The target was a thioredoxin-like fold domain-containing protein from Myxococcia.

Target sequence: MLVVSFLQQGCTNTKTSTRQARVRPLRMQQPPPLPRMCSGRPKGKRLLLIFASRWCTHCHTLMEQLTRAPKKLRQYSLTPVLMWTDTKHCLGARMAGAHYPRWPFGRPTSLQQQQWGVVATPVIYLVEDKTPTLRIDGAIDISTLFHVIQRTSPR

Starting antibody Fv, with VH and VL each numbered sequentially: VH: EVQLVQSGAEVKKPGESLKISCQAFGYNFTGYYIEWIRQMPGQGLEWIGLILPFALLTNYNENFKGQATLSADKSSSTAYLQWSSLKASDTAMYFCARFEFNEDTGIIRTYWGQGTMVTVSS VL: DVVMTQTPLSLPVTPGEPASISCTSGQSLLDVEGDTYLHWYLQKPGQSPKLLIYKVSDRASGVPDRFSGSGSGTDFTLKISRVEAEDVGVYFCSQLQAYPQTFGQGTKLEIK

The predicted pose of the binder on its target:
């Protein structure tokens, strides 16, 4: 198994998707439960739920930027939660995130990916008190991300 | 057939810098972490950090941040460990390694370079 | 960091006799899926470490069945049912439940 083949699994191989993010405010009456966690359940009232794949360049670019912005994360009360869509074991998910801080992480099942509407990565949800209020599809930098979050859910 | 070949032994003085190479053969270099581990004489193993050459993503043991720098050259399939301002206590055997986990079978494999002995003495 | 503690640190053994090495972690190595990321390495004289046992009890490729691993939670054991001359070296346990990866101090196995 070529766990790490960039040419076969990168988020640059998204379908006809654009390189720019699609931002969708949400009004969900019955959201799906949080995906399977490999670490403990995440703390905090505002989760930044990031569905990523191991070889997704845009995913890693965003997560690297978040690694360098802990003050902004605290300022907006955001807890990143990494969801590895292309791993089958928590060891694989742990290795996929070896570069990042010890953020909560998991590996959503195929059913959970379907329930959260994830067919390509990245997909980012802002989850406030268990309710998804924002969905972002595709590449986004952190300045745009924080701007969109501030407009959708001011703090 | 996966092989990691490291540069040769070095003798250094305190305050000098170090650059060790680890050249990879037999696999897609950019797609796997290269991890760096050192072993001081007569002692155990210490994890220094890792790099994913695909995007030059790094993570360091907090004990070595500011001292160790990991880099990679994709065109030569070579990872590098640089160490600034060596101390006598940095005398150690330095290893590069590739850790592999097969998601389908659950099998773990490891591949280690032969080691680079670095001696720091005045 | 997860502290790994090995005992004994020195293990002289008569060829043909069994050997046992203990490894204790400072926190549980069990994940939510029931996997335990405790590994054993053997470093023969003059060589790099090589993976011997992974996930507590799974033998790496080419490892003879006289090597076995067991344990759970925080307490683990490597056993050699009959020590051979080629088994001489330093044995390390390690964990990858969390980064940084950490290792036991090593157990030097020698022939008496």
């Amino acid at each position: 198994m070529l766990v790490v083949s960039f040419l076969q699994q990168g988020c640059t191989n998204t379908k006809t998707s654009t390189r720019q993010a699609r931002v969708r405010p949400l009004r969900m009456q019955q959201p799906p439960p949080l995906p399977r966690m490999c670490s403990g359940r995440p703390k905090g009232k505002r989760l930044l739920l990031i569905f990523a794949s191991r070889w997704c360049t845009h995913c890693h670019t965003l997560m690297e930027q978040l690694t360098r912005a802990p003050k902004k994360l605290r300022q907006y009360s955001l807890t990143p939660v990494l969801m590895w869509t292309d791993t089958k074991h928590c060891l694989g998910a742990r290795m996929a995130g070896a570069h990042y801080p010890r953020w909560p992480f998991g590996r959503p099942t195929s059913l959970q990916q379907q329930q959260w509407g994830v067919v390509a990565t990245p997909v980012i949800y802002l989850v406030e008190d268990k309710t998804p209020t924002l969905r972002i599809d595709g590449a986004i930098d952190i300045s745009t991300l924080f701007h969109v979050i501030q407009r959708t859910s001011p703090r | 057939e996966v092989q990691l070949v490291q540069s040769g032994a070095e003798v250094k003085k305190p305050g000098e810098s170090l650059k060790i190479s680890c050249q990879a053969f037999g696999y897609n270099f950019t797609g796997y972490y290269i991890e760096w581990i050192r072993q001081m004489p007569g002692q155990g193993l210490e994890w220094i950090g890792l790099i994913l050459p695909f995007a030059l993503l790094t993570n360091y043991n907090e004990n070595f941040k500011g001292q160790a720098t990991l880099s990679a050259d994709k065109s030569s399939s070579t990872a590098y460990l640089q160490w600034s301002s060596l101390k006598a206590s940095d005398t150690a055997m330095y290893f590069c390694a590739r850790f592999e986990f097969n998601e389908d079978t659950g099998i773990i494999r490891t591949y280690w370079g032969q080691g680079t002995m670095v001696t720091v003495s005045s | 960091d997860v502290v790994m503690t090995q005992t004994p640190l020195s293990l002289p053994v008569t060829p043909g006799e069994p050997a046992s090495i203990s490894c204790t972690s400072g926190q549980s190595l069990l994940d939510v899926e029931g996997d335990t990321y405790l590994h054993w390495y053997l470093q023969k004289p003059g060589q790099s470490p090589k993976l011997l046992i992974y996930k507590v009890s799974d033998r790496a490729s080419g490892v003879p069945d006289r090597f076995s691993g067991s344990g759970s939670g925080t307490d683990f054991t490597l056993k050699i049912s009959r020590v051979e001359a080629e088994d001489v070296g330093v044995y390390f346990c390690s964990q990858l439940q969390a980064y940084p990866q950490t290792f036991g101090q090593g157990t030097k196995l020698e022939i008496k």

The structures were computed, and every effect on binding is a prediction from the modelled interface rather than a measurement.

The first variant changed D to L at VL position 31 and Y to Q at VL position 99. All told, it was predicted to bind more weakly than the starting design. VL Y99, in CDR-L3, had rested against the target's helical R94 and A98 and made a backbone hydrogen bond to R102. Glutamine only grazed the helix and lost that bond. Position 31, in CDR-L1, was marginal with either residue, so the missing ring seemed the likelier cause. The starting design remained the baseline.

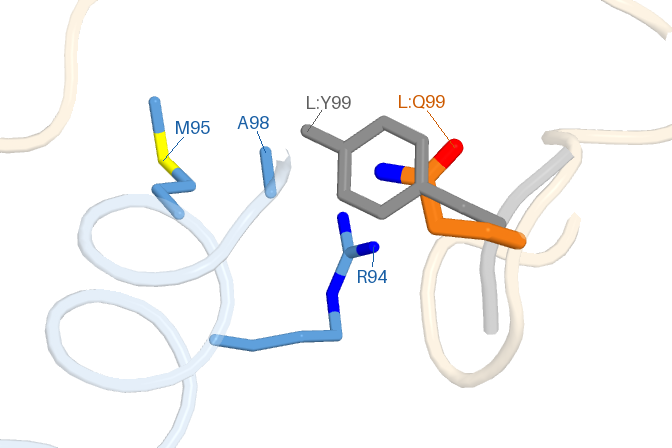
Y to Q at VL position 99 beside target R94, M95 and A98, with the old side chain gray, the new one orange and target residues blue. These views use one predicted model apiece and draw its polar contacts as dashes; the description keeps to bonds found in a majority of the models.

Next came E to Y at VL position 33 and Y to K at VL position 37. As far as predicted binding went, the pair was highly detrimental. In CDR-L1, E33 had formed salt bridges with target R36 and R107 and hydrogen-bonded to the backbone of C90, while Y37 lay against target L91. The variant could not be placed reliably, so its contacts were unknown. Removing an acid and adding a lysine near arginines plausibly spoiled the charge match.

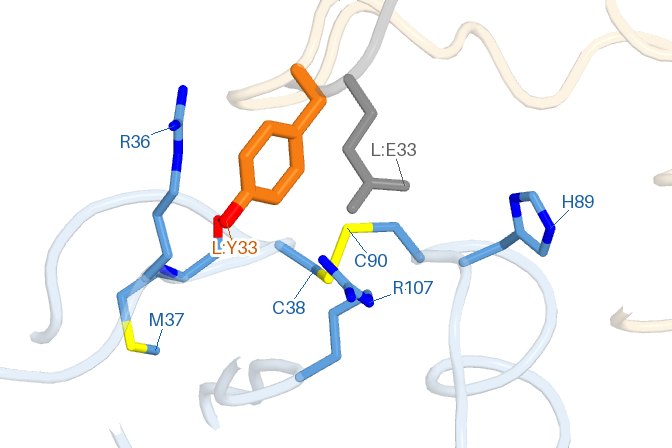
E to Y at VL position 33, with target R36, C90, R107 and their neighbours.

G to P at VH position 31, with Q to H at VL position 97, was expected to raise affinity. The CDR-H1 glycine had hardly reached target W55, whereas proline settled against it, as its nonpolar ring often does with tryptophan. VL H97 kept the backbone hydrogen bond that glutamine had made to target R94. Elsewhere, VH F54 gained contact with target H60, although VL E33 lost its salt bridge to target R36. The proline offered the more visible explanation, but neither mutation was tested alone. Both entered the baseline.

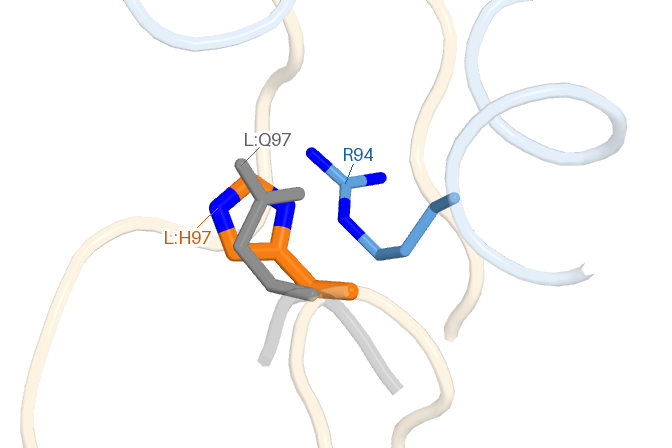
Q to H at VL position 97, with target R94.

The variant with L to M at VH position 57 and E to L at VH position 103 was predicted to bind much more weakly than this baseline. VH E103, in CDR-H3, had paired with target R54 and hydrogen-bonded to the loop backbone at K88 and H89. Leucine, lacking a carboxylate, kept only its own backbone bond to target H89 and touched F6 as the pose shifted. In CDR-H2, methionine lost the leucine's contact with target H60. Losing the polar anchor probably mattered more, and both mutations were dropped.

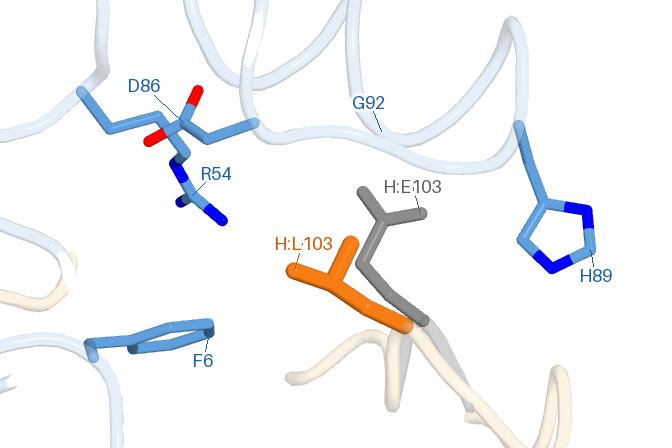
E to L at VH position 103, with the old binder laid onto the new pose near target F6, R54 and H89.

Changing F to D at VH position 101 and D to Y at VH position 104 was also strongly detrimental to predicted binding. In CDR-H3, F101 had covered target H89, L91, G92 and M95, and D104 had formed a salt bridge with target K88. No trustworthy pose emerged. Presumably a charge suited the largely nonpolar patch poorly, while tyrosine could not replace the ion pair.

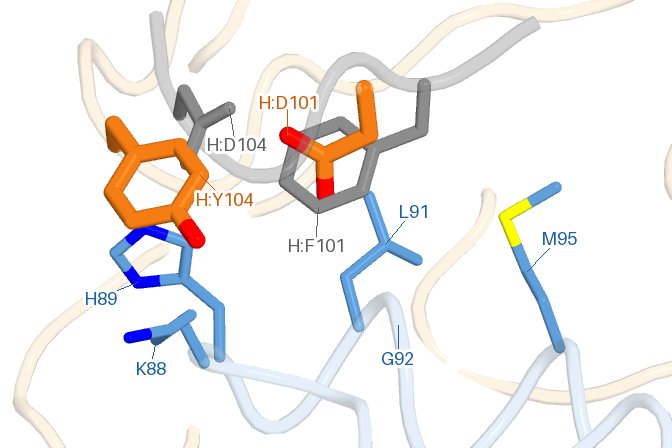
F to D at VH position 101 and D to Y at VH position 104, with target K88, H89, L91, G92 and M95.

Y to F at VH position 33, together with L to D at VL position 96, was expected to lower affinity sharply. The CDR-H1 tyrosine had hydrogen-bonded to target H99 and the backbone of M95, A96 and A98. Without the hydroxyl, phenylalanine retained only nonpolar contact with target M95. VL D96 gained a salt bridge and a backbone bond to target R94, but these did not rescue the variant. Placing a charge where leucine had skirted target L91 may have carried its own cost.

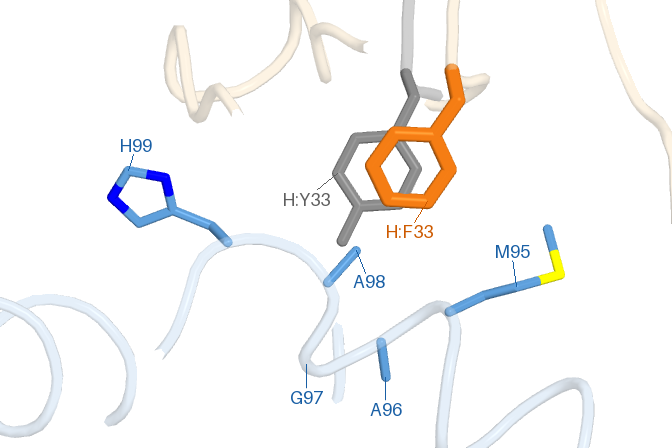
Y to F at VH position 33, with target M95 through H99.

Overall, the variant with L to I at VH position 57 and Y to L at VL position 37 was modelled as a weaker binder. Isoleucine still met target H60, E64 and H99 but lost Y100. VL L37 touched target L91 as tyrosine had, while VL Y99 slipped off target R94. These modest changes did not clearly explain the decline, and the baseline stood.

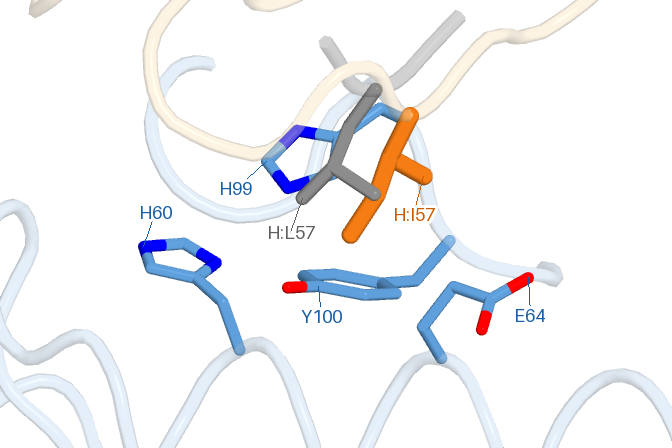
L to I at VH position 57, with target H60, E64, H99 and Y100.

For predicted binding, L to F at VH position 52 with A to S at VL position 60 was beneficial. The CDR-H2 leucine had only brushed target H60 and H99. Phenylalanine reached both, as well as W55, suggesting that a larger, flat side chain filled the space among these rings better. VL position 60, in CDR-L2, made no lasting contact as either residue, so the phenylalanine was the likelier contributor. Both were carried into the baseline.

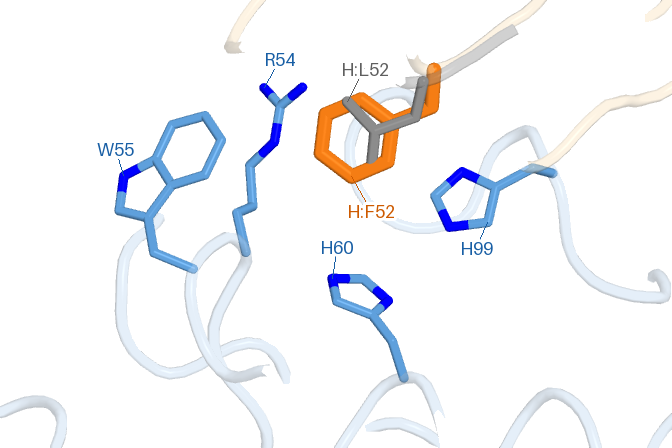
L to F at VH position 52, with target R54, W55, H60 and H99.

T to N at VH position 58 and Y to E at VL position 99 were together expected to lower affinity. VH position 58 stayed at the fringe of target H99. Glutamate kept the backbone bond to target R102 but gave up the tyrosine's contacts with R94 and A98, and formed no salt bridge despite the nearby arginines. This spot seemed to prefer nonpolar surface to a complementary charge.

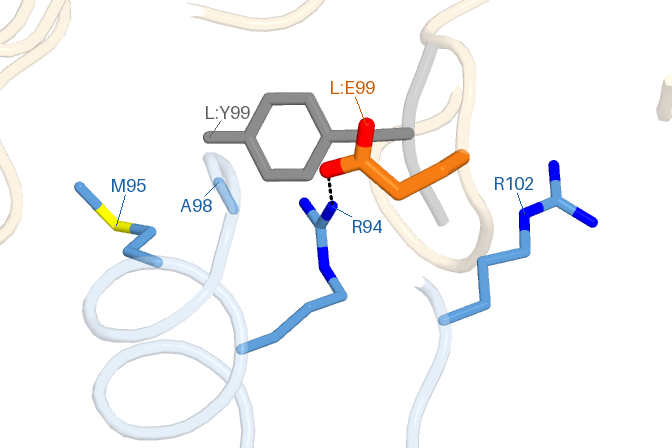
Y to E at VL position 99, with target R94, M95, A98 and R102.

On balance, the variant with Y to N at VH position 33 and Y to I at VL position 99 was predicted to bind about as well as the baseline. Isoleucine preserved the contacts with target R94, A98 and R102, so a ring was apparently not essential there. Asparagine lost the VH tyrosine's hydrogen bonds and only skimmed target M95, A98 and H99. The contacts did not explain why this cost so little, but it argued against blaming the earlier phenylalanine result on the missing hydroxyl alone. Neither mutation was kept.

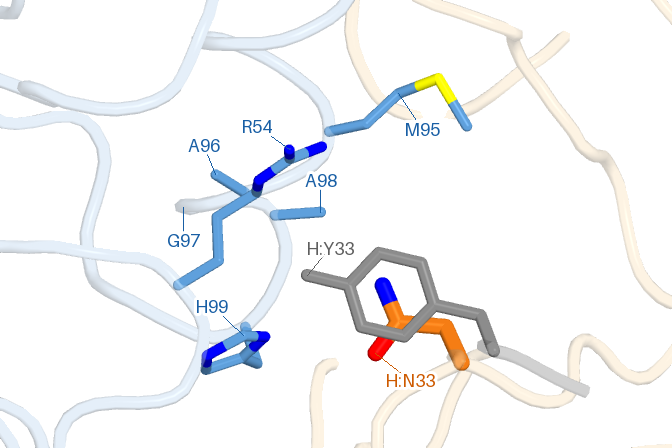
Y to N at VH position 33, with target R54 and M95 through H99.

In terms of computed binding, D to G at VH position 104 with D to S at VL position 31 was detrimental. Glycine abolished the salt bridge to target K88 and offered no steady contact in return. The VL aspartate had only grazed target C90, and serine lost even that. The missing ion pair was the simplest explanation, though both mutations removed negative charge facing a basic target.

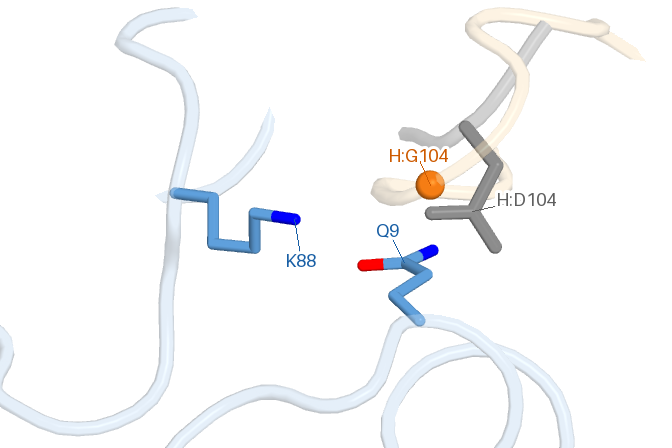
D to G at VH position 104, with target Q9 and K88.

Y to V at VH position 33, combined with Y to M at VL position 99, was expected to reduce affinity. Valine made none of the tyrosine's hydrogen bonds and scarcely reached target H99. Methionine held on to target A98 and R102 but not R94. Since asparagine had shed the same VH bonds in a neutral variant, the lost cover on target R94 may have been the difference.

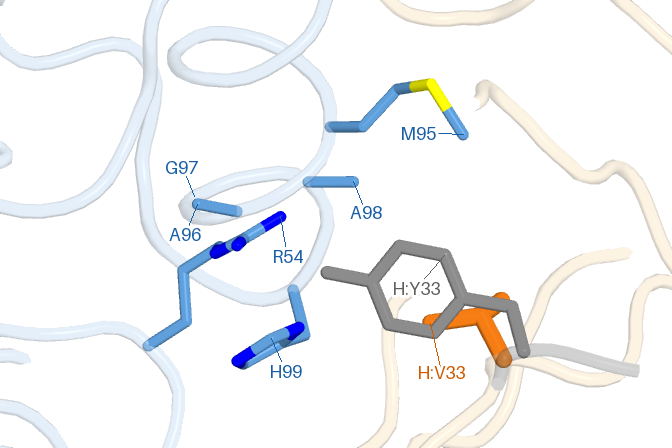
Y to V at VH position 33, with target R54 and M95 through H99.

Taken together, L to V at VH position 57 and Y to F at VL position 99 gave a variant predicted to bind more strongly. The pose shifted. Phenylalanine lay against target R94, M95 and A98, adding the methionine while losing the backbone bond to R102. Valine kept target H99 but released E64 and Y100. Nearby, VH T58 gained a backbone bond to target H99 and VH F52 reached target R54, while VH Y33 lost some hydrogen bonds. A smaller CDR-H2 residue and a wholly nonpolar CDR-L3 ring may have allowed a better seating. The pair joined the baseline.

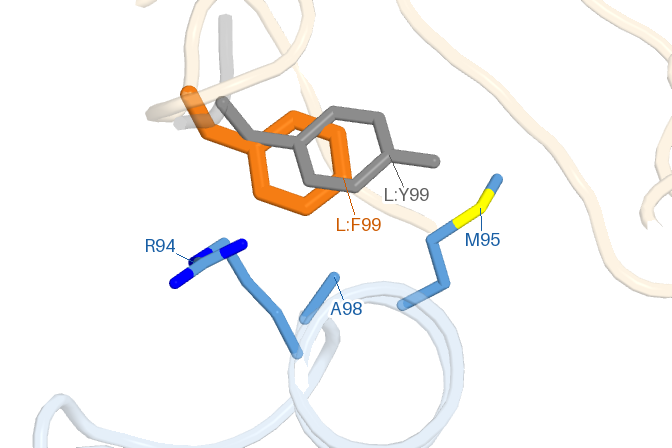
Y to F at VL position 99, with the old binder laid onto the new pose beside target R94, M95 and A98.

For modelled binding, F to N at VH position 52 with H to K at VL position 97 was severely detrimental. Asparagine traded the ring's contacts with target R54 and W55 for a hydrogen bond to the R54 backbone, apparently a poor exchange. Lysine kept the backbone bond to target R94, though its charge beside that arginine may also have hurt.

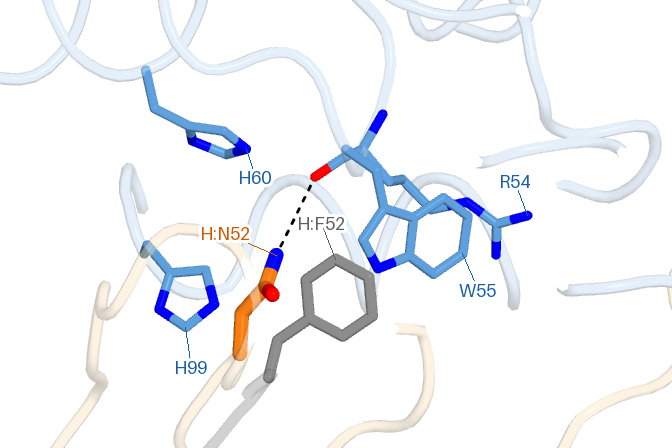
F to N at VH position 52, with target R54, W55, H60 and H99.

F to Y at VH position 52, with N to T at VH position 102, was likewise expected to lower affinity greatly. Tyrosine stayed against target R54 and bonded to its backbone but, like asparagine, lost W55. VH position 102 had no persistent contact before or after, although an effect on CDR-H3 shape could not be excluded. A polar group at VH position 52 seemed to draw the side chain away from the tryptophan.

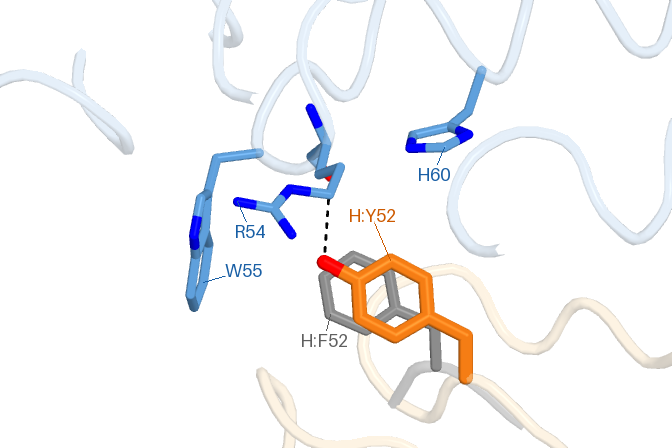
F to Y at VH position 52, with target R54, W55 and H60.

All told, the variant with E to L at VL position 33 and F to Q at VL position 99 was predicted to bind far more weakly. Leucine touched target R36, C90 and R107 but could not reproduce the glutamate's salt bridge to R107 or its bond to the C90 backbone. Glutamine gained hydrogen bonds to target A98 and R102 while abandoning R94 and M95. Each site had probably received the opposite of the chemistry it preferred, and the baseline was unchanged.

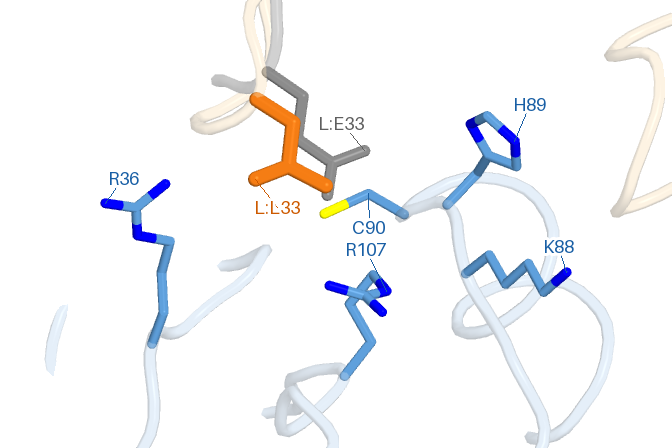
E to L at VL position 33, with target R36, H89, C90 and R107.

The best design overall thus carried P31, F52 and V57 in VH and S60, H97 and F99 in VL. It had a confidently modelled interface and was predicted to bind far better than the start.

Final sequence: VH: EVQLVQSGAEVKKPGESLKISCQAFGYNFTPYYIEWIRQMPGQGLEWIGLIFPFALVTNYNENFKGQATLSADKSSSTAYLQWSSLKASDTAMYFCARFEFNEDTGIIRTYWGQGTMVTVSS VL: DVVMTQTPLSLPVTPGEPASISCTSGQSLLDVEGDTYLHWYLQKPGQSPKLLIYKVSDRSSGVPDRFSGSGSGTDFTLKISRVEAEDVGVYFCSQLHAFPQTFGQGTKLEIK

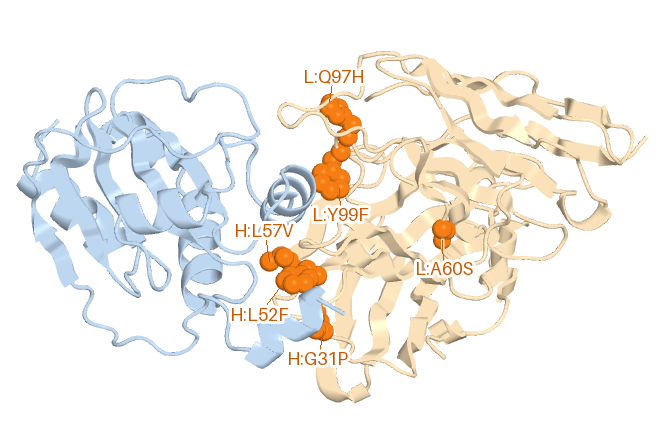
The final complex, with the target pale blue, the binder pale orange and side chains that differ from the start as orange spheres.

The predictions favored nonpolar cover over the target's helical stretch from L91 to A98, supplied by VH F101 and by VL Y37, L96 and F99. At VL position 99, variants did best when the side chain stayed against target R94, as phenylalanine, tyrosine and isoleucine did. Around target W55 they favored nonpolar rings, with proline at VH position 31 and phenylalanine at VH position 52. A compact valine suited VH position 57 beside target H99, while the need for tyrosine at VH position 33 remained uncertain.

Around this core, the predictions favored acids: VH E103 bonding to the backbone of target K88 and H89, VH D104 pairing with target K88, and VL E33 pairing with target R107. They disfavored removing those acids or putting polar side chains at VH positions 52 and 101 or VL position 99, even where a new hydrogen bond appeared. Because the mutations came in pairs, each single-position preference remained an inference.